Designing a nanobody against a Clostridium ATP-cone domain-containing protein

The target, an ATP-cone domain-containing protein from Clostridium or a domain of it: MNVIKKDGSIQNLNIEKIQTSIINASNDINFSLNSSDIKDISNEIITVLNKIRKDNTSTYELVGITIKSLIKLGFRDIAKSYFSHNLI

The starting binder, a nanobody of 121 residues: QVQLVESGGGLVQPGGSLRLSCAASGITIRDYIVGWYRQAPGKQRELVARSYTPDYLTYADSVKGRFTISRDNDKSTVYLQMNSLKPEDTAVYYCNIRSTRGNGDPSSESWGQGTQVTVSS

Backbone model:
């Protein structure tokens, strides 16, 4: 799966970068995620991507999927923090 | 103050069923991640089942299809229905709750005292 970046460049999907961004967003609100939380959030993100069945995605689409996944697992405050860092 | 009291453990034959309950007092569990863990003698405590929300449930591979976590937010109670029990399921089972709120307080995580489940012929 390829990711079209904001500058138009193409990179392979790197779930570890997404996980790092989630952890940073959680740290900004003093919330500790454990490793099983990170795994379950990551699995939900990948599940949504596989349902779309795209060869390519974009940074903006990944941010939206990540926010939706955080909300679905009940991490609403982290989703707000993630939104602030990645969309506004 | 938050207290968690597990019940429903006991001795059961292989293939049998048990339903564990975890009554939470002092809170409403609606905004909490709830889960069941177990610890067999000489082993590390392991996650059995987790409910992030009433509609988002995860299970350890060893229990998937046999165990069902559920909750009743109005009764502040978490359940674990255990079917097709095996000797390998013998352990002390612990209830766990964690807050999902930001500015999280590490002390918002709570554990029960545990209930023994023994699966033996």

The site is mostly helical. It combines the target's acidic Asp37, Asp40, Glu44 and Asp77 with its hydrophobic Leu73 and Phe75. At the start, the binder's CDR1 rests Ile33 against Phe75, CDR2 brings Arg50, Tyr52 and Tyr56 to the surface, and CDR3 reaches it through Arg98 and Gly102. Residues are numbered sequentially along each chain, not by an antibody scheme.

Every structure and outcome here comes from computer prediction, and none from an experiment. Each design is built on, and compared with, the best one so far, called the baseline.

Q: Does the R98Q design retain less predicted affinity for the target than the baseline?

A: Yes, far less. The binder's Arg98, in CDR3, forms a salt bridge with the target's Asp37. With glutamine there, the complex cannot be modelled reliably. Glutamine is shorter and uncharged, which suggests that this acidic spot needs a positive partner.

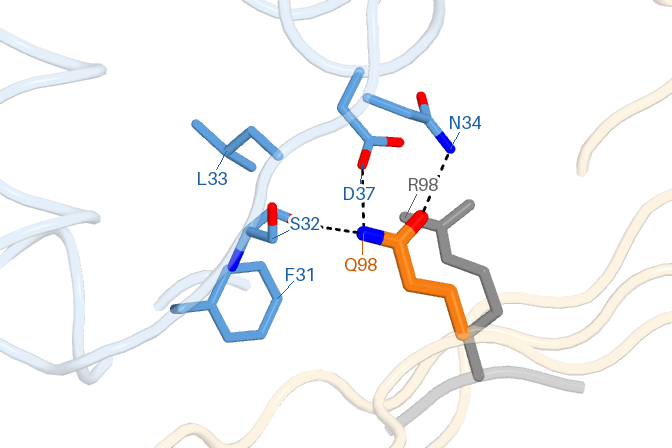
R98Q near the target's Phe31, Asn34 and Asp37, with the old side chain in gray, the new one in orange and target residues in blue. Here and below, any dashes link polar atoms that lie close in one sampled model; the description keeps to bonds found in a majority of the models.

Q: If the baseline acquires G104Y, which way does predicted binding move?

A: Probably nowhere. Neither glycine nor tyrosine at this CDR3 position keeps steady contact with the target, so the added ring seems to find nothing to engage. The baseline stays as it is.

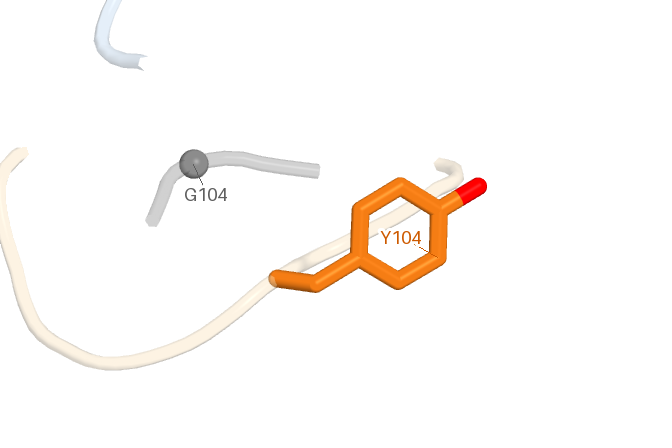
G104Y, with the old binder laid onto the new pose and no target residue close enough to draw.

Q: Assuming the T58V design were built, would we expect it to beat the baseline at binding?

A: Most likely, yes. The binder's Thr58, in CDR2, only grazes the target's Asp40, whereas valine settles against it. The two are nearly the same shape, with a methyl replacing a hydroxyl. The gain plausibly comes from closer nonpolar contact, even though the neighbour is an acid. T58V joins the baseline.

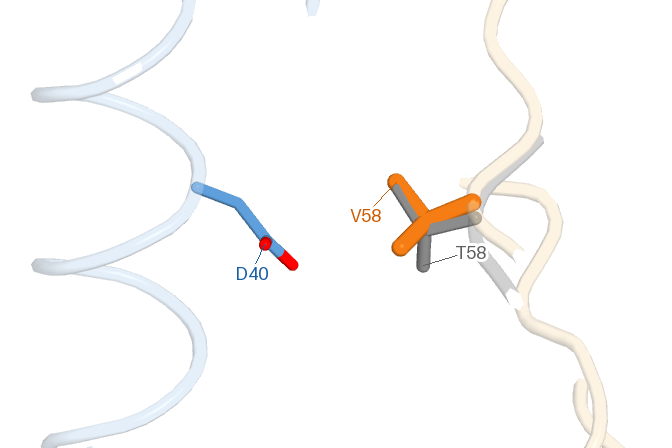
T58V beside the target's Asp40.

Q: Would passing over Y56N mean missing a better predicted binder?

A: No, predicted binding falls sharply. The binder's Tyr56, in CDR2, hydrogen-bonds to the target's Glu44 and lies against Glu44, Lys72 and Leu73. The asparagine design yields no trustworthy complex. Asparagine can still form hydrogen bonds, but it probably lacks the reach and broad face to cover this patch.

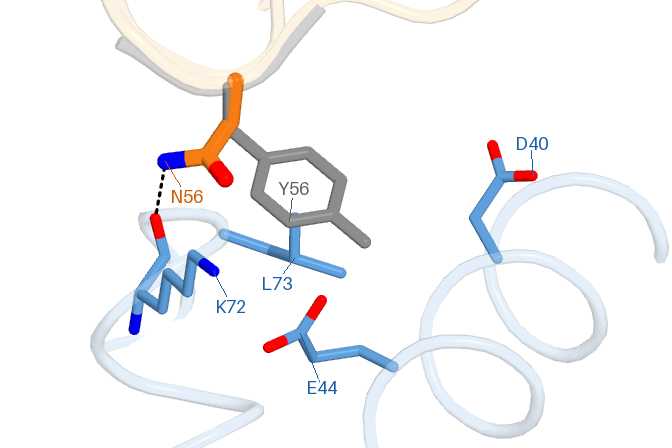
Y56N among the target's Asp40, Glu44, Lys72 and Leu73.

Q: Is G104S predicted to enhance affinity, reduce it or leave it alone?

A: Leave it alone. In the current baseline the binder's Gly104 brushes the target's Asn30, and serine makes no lasting contact. With a large and a small replacement both neutral, this position appears to contribute little.

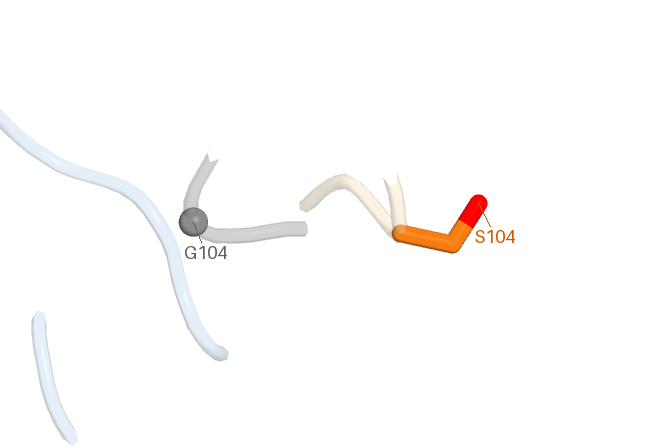
G104S, with the old binder laid onto the new pose and no target residue near enough to show.

Q: Does the N103T design hold less modelled affinity than the baseline?

A: No, about the same. The binder's Asn103, in CDR3, shares a backbone-to-backbone hydrogen bond with the target's Asn30. Threonine gives that up and only skims Ile29 and Asn30, so the bond seems dispensable. The baseline keeps asparagine.

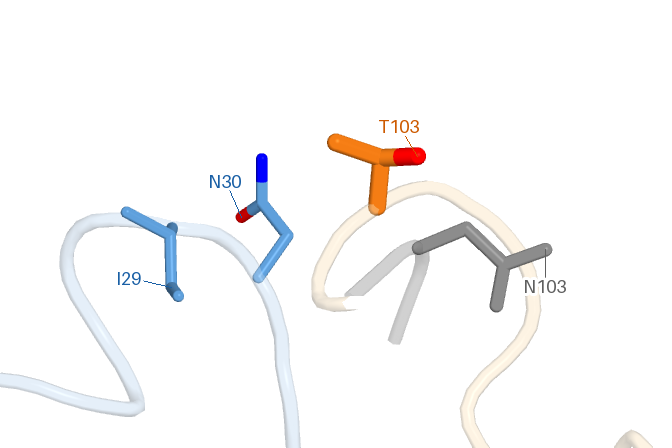
N103T next to the target's Ile29 and Asn30.

Q: Suppose the baseline takes on T100N. In which direction is binding expected to go?

A: Upward, most likely. The binder's Thr100, in CDR3, leans on the target's Phe75. Asparagine instead hydrogen-bonds to the backbone of the neighbouring Gly74. Its amide reaches further than threonine's hydroxyl, which may suit the exposed backbone of this target loop. T100N is carried forward.

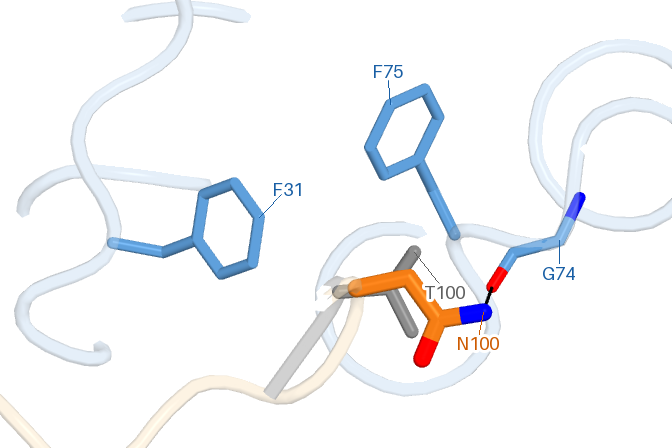
T100N with the target's Phe31, Gly74 and Phe75.

Q: Would a design carrying T28S+R50K+G102A be expected to outbind the baseline?

A: Most likely, yes. The binder's position 28, in CDR1, has no steady target contact as either threonine or serine. In CDR2, Lys50 does what Arg50 did, hydrogen-bonding to the target's Ser36 and forming salt bridges with Asp37 and Asp40. In CDR3, Ala102 keeps glycine's backbone hydrogen bond to the target's Asp77 and adds close contact with Ile29 and Asp77.

Alanine's methyl is a tempting explanation, but the changes arrive together and none can take the credit alone. All three enter the baseline.

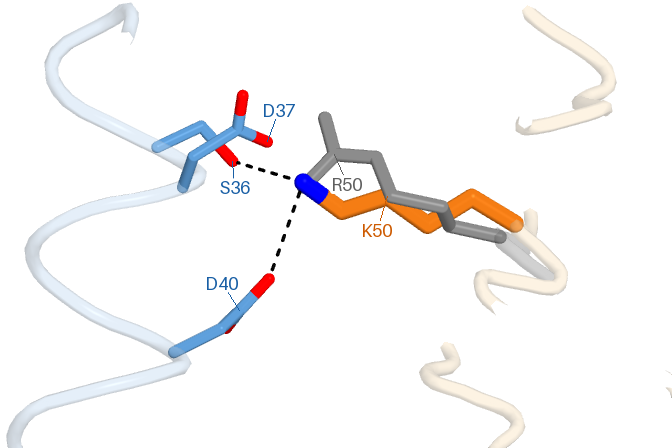
R50K facing the target's Ser36, Asp37 and Asp40.

Q: If we skip R101G, do we overlook a stronger predicted binder?

A: No, it is predicted to bind about the same. The binder's Arg101 lies against the target's Asp77 and forms a salt bridge with it, while glycine makes only glancing contact with Ile29, Phe31 and Asp77. The binder's Ala102 also loses its hold on Ile29 and Asp77.

Yet other CDR3 contacts appear: Asn100 meets the target's Phe75, Asn103 makes a backbone hydrogen bond to Asp77, and Ser107 meets Phe31. The loop seems to rearrange and make up the loss. Arg101 stays in the baseline.

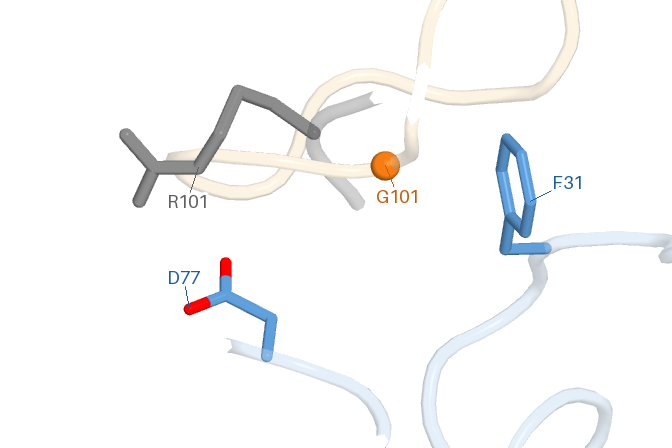
R101G near the target's Phe31 and Asp77.

Q: How should we class the predicted effect of Y52W: enhancing, reducing or neutral?

A: Strongly affinity-reducing. The binder's Tyr52, in CDR2, hydrogen-bonds to the target's Asp37 and Asp40 and nestles among those acids, Leu73 and Phe75. With tryptophan, no dependable binding arrangement emerges. Its larger ring system may not fit, and it has no hydroxyl to offer the acids.

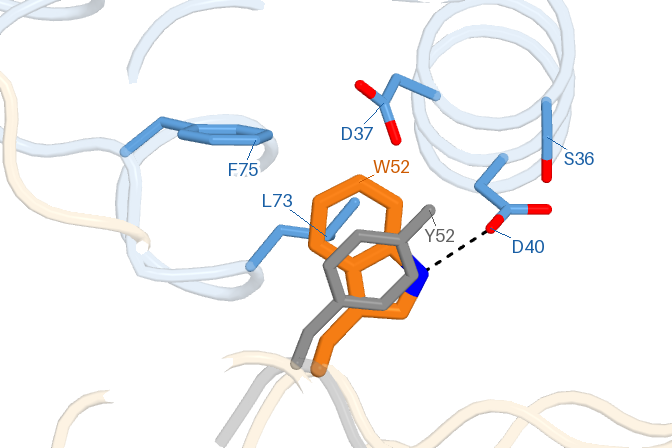
Y52W among the target's Asp37, Asp40, Leu73 and Phe75.

Q: Is the Y52E design computed to retain less affinity than the baseline?

A: Yes, much less. Again the model cannot place the binder with confidence. Glutamate removes the ring that meets the target's Leu73 and Phe75, and it would put a negative charge beside Asp37 and Asp40. Lost contact and repulsion probably both contribute.

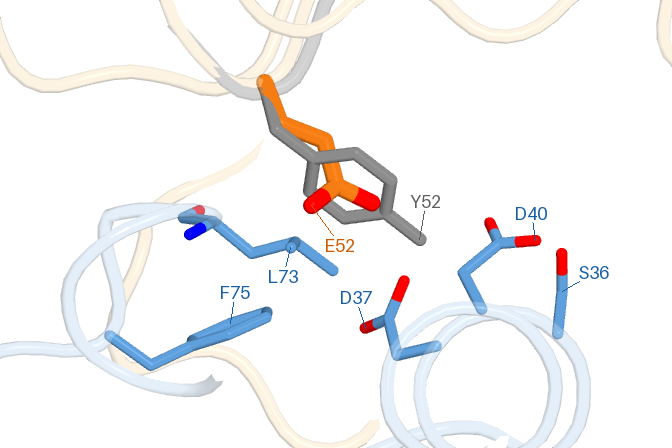
Y52E, laid onto the earlier design's pose, with the target's Asp37, Asp40, Leu73 and Phe75.

Q: Give the baseline I33R+K50R+R98Q. Where does predicted binding go?

A: Downward, most likely. The binder's Arg33 keeps isoleucine's contact with the target's Phe75, and adds a hydrogen bond to the Ser32 backbone and a close salt bridge with Asp37. The binder's Arg50 still pairs with Asp37 but lacks lysine's links to Ser36 and Asp40. Gln98 trades the Asp37 salt bridge for a hydrogen bond to the target's Asn34, and the binder's Arg101 loses its salt bridge with Asp77.

The drop is milder than for R98Q alone on the starting design, perhaps because Arg33 partly replaces the missing charge. The baselines differ, though, and the three effects cannot be separated. None is kept.

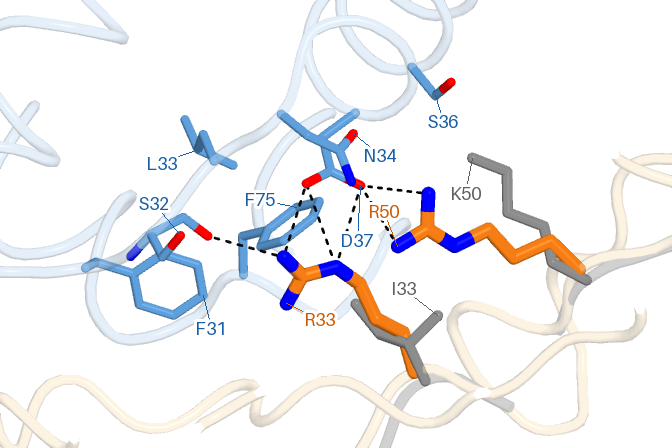
I33R+K50R with the target's Ser32, Ser36, Asp37 and Phe75.

Q: If the Y56F design were made, should we expect it to bind better than the baseline?

A: Probably not; they would be even. Phenylalanine loses the hydrogen bond to the target's Glu44 but still lies against Glu44, Lys72 and Leu73. Set beside Y56N, this suggests that the ring matters much more than the hydroxyl. The baseline retains Tyr56.

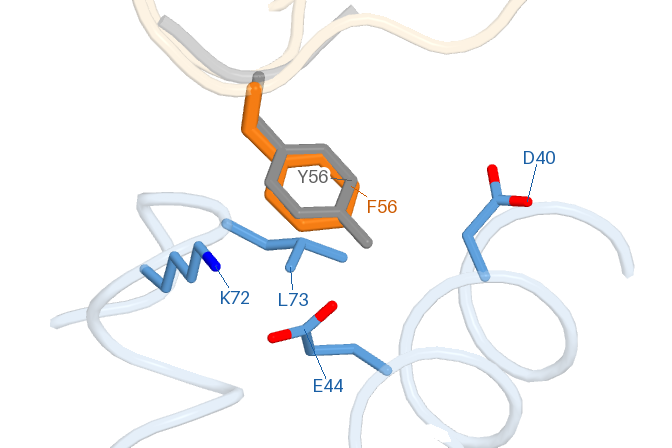
Y56F against the target's Glu44, Lys72 and Leu73.

Q: Would leaving out Y56P cost us a better predicted binder?

A: No, modelled binding declines steeply. Proline reaches only the target's Leu73, giving up Glu44 and Lys72. New contacts form elsewhere: the binder's Thr53 makes a backbone-to-backbone hydrogen bond with the target's Gly74, Asp55 meets Lys72, and Asn100 meets Gly74. They apparently cannot replace the aromatic face, and proline may also distort CDR2.

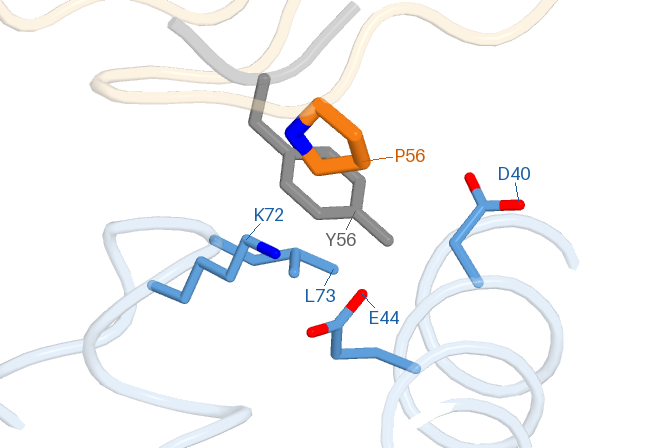
Y56P near the target's Glu44, Lys72 and Leu73.

Q: In the predictions, is P106R affinity-enhancing, affinity-reducing or affinity-neutral?

A: Affinity-neutral. This CDR3 position makes no steady contact as proline or as arginine. Even with an acidic site, an extra positive charge seems to do little when it has no partner in reach. The change is not adopted.

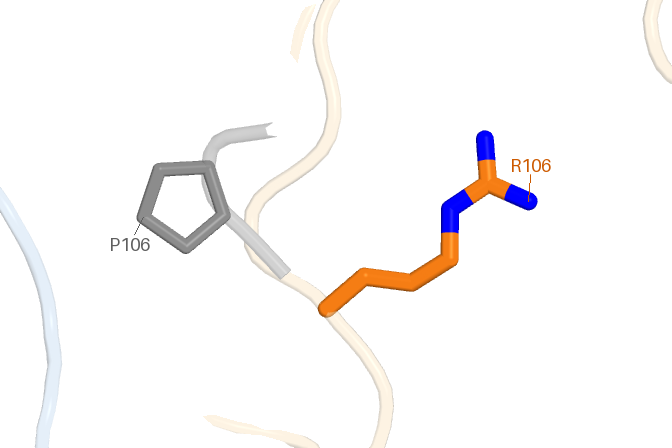
P106R, with the old binder laid onto the new pose and no target residue within drawing distance.

Q: Does the Y52V design keep less of its predicted affinity than the baseline?

A: Yes, far less. Of tyrosine's partners on the target, valine keeps only Leu73. The loss spreads through CDR2: Lys50 loses its salt bridge with the target's Asp37, Tyr56 its snug fit against Glu44, and Val58 its contact with Asp40. The binder's Thr53 now meets Leu73 and Asn100 meets Phe75, without rescuing the design. Tyr52 appears to help seat its neighbours.

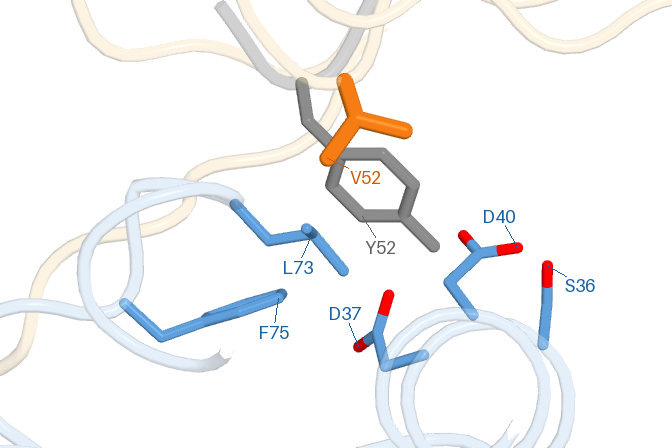
Y52V with the target's Asp37, Asp40, Leu73 and Phe75.

Q: With Y52L added to the baseline, which way does computed binding shift?

A: Downward, though less steeply than with valine. Leucine touches the target's Asp40 and Leu73, but the hydrogen bonds and the contacts with Asp37 and Phe75 are gone. The binder's Tyr56 also loses its close fit against Glu44. Leucine probably fills more of the space than valine, while still lacking tyrosine's ring and hydroxyl.

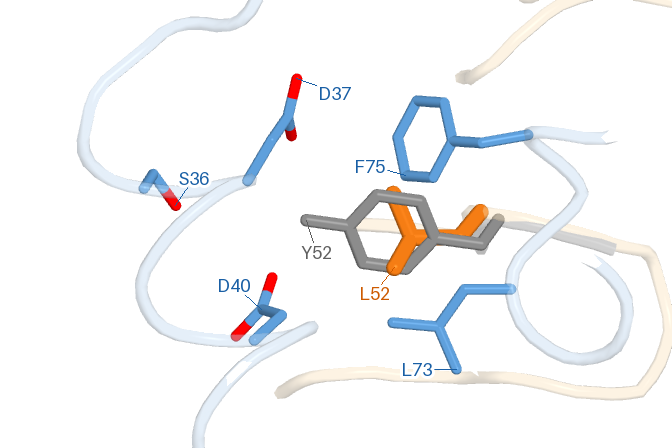
Y52L with the target's Asp37, Asp40, Leu73 and Phe75.

Q: Assuming Y52F+T53S+R98Q were built, would it be expected to beat the baseline?

A: Probably not; it would fall far short, and no reliable complex is modelled. Phenylalanine removes the hydroxyl that the binder's Tyr52 offers to the target's Asp37 and Asp40. Serine trims Thr53, which only lightly touches the target's Lys72, Leu73 and Gly74. Glutamine removes Arg98's salt bridge with Asp37. Because R98Q was very damaging alone, this design cannot tell us what the hydroxyl itself is worth.

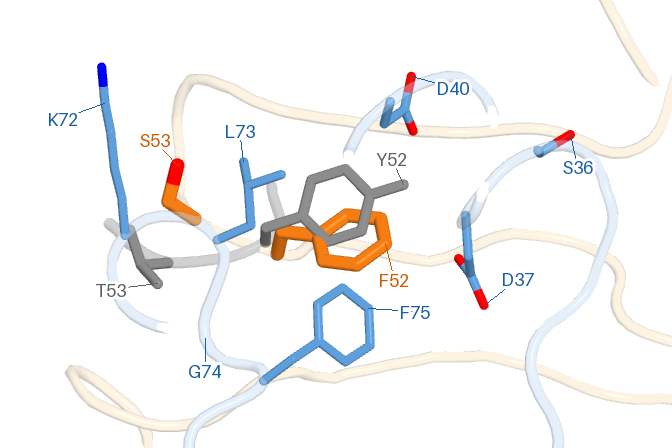
Y52F+T53S with the target's Asp37, Asp40, Lys72, Leu73, Gly74 and Phe75.

The best design overall carries T28S+R50K+T58V+T100N+G102A. It has a confidently modelled interface and is predicted to bind far better than the start.

Its sequence: QVQLVESGGGLVQPGGSLRLSCAASGISIRDYIVGWYRQAPGKQRELVAKSYTPDYLVYADSVKGRFTISRDNDKSTVYLQMNSLKPEDTAVYYCNIRSNRANGDPSSESWGQGTQVTVSS

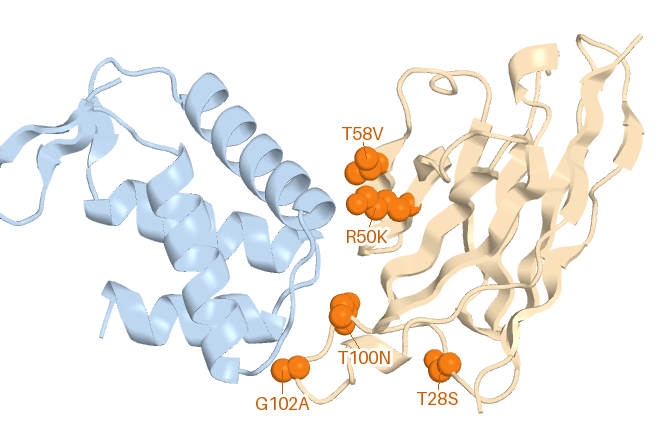
The whole final complex, with the target in pale blue, the binder in pale orange and the side chains that differ from the start as orange spheres.

What does this target want from a binder? The predictions favor tyrosine at binder position 52, where it links the target's Asp37 and Asp40 with Leu73 and Phe75, and an aromatic ring at 56, either tyrosine or phenylalanine. They favor positive side chains that reach the acids, with arginine at 98 facing Asp37 and, in the best design, lysine at 50 facing Asp37 and Asp40.

Around that core, they favor valine at 58 and asparagine at 100, although the latter's hydrogen bond to the target's Gly74 is not among the final model's steady contacts. The binder's Ile33 remains against Phe75, and Ala102 sits against Ile29 and Asp77, but neither is tested alone. The changes tried at 101, 103, 104 and 106 make little difference.

The predictions argue against smaller, bulkier or acidic replacements for Tyr52, against losing the aromatic ring at 56, and against removing the charge at 98.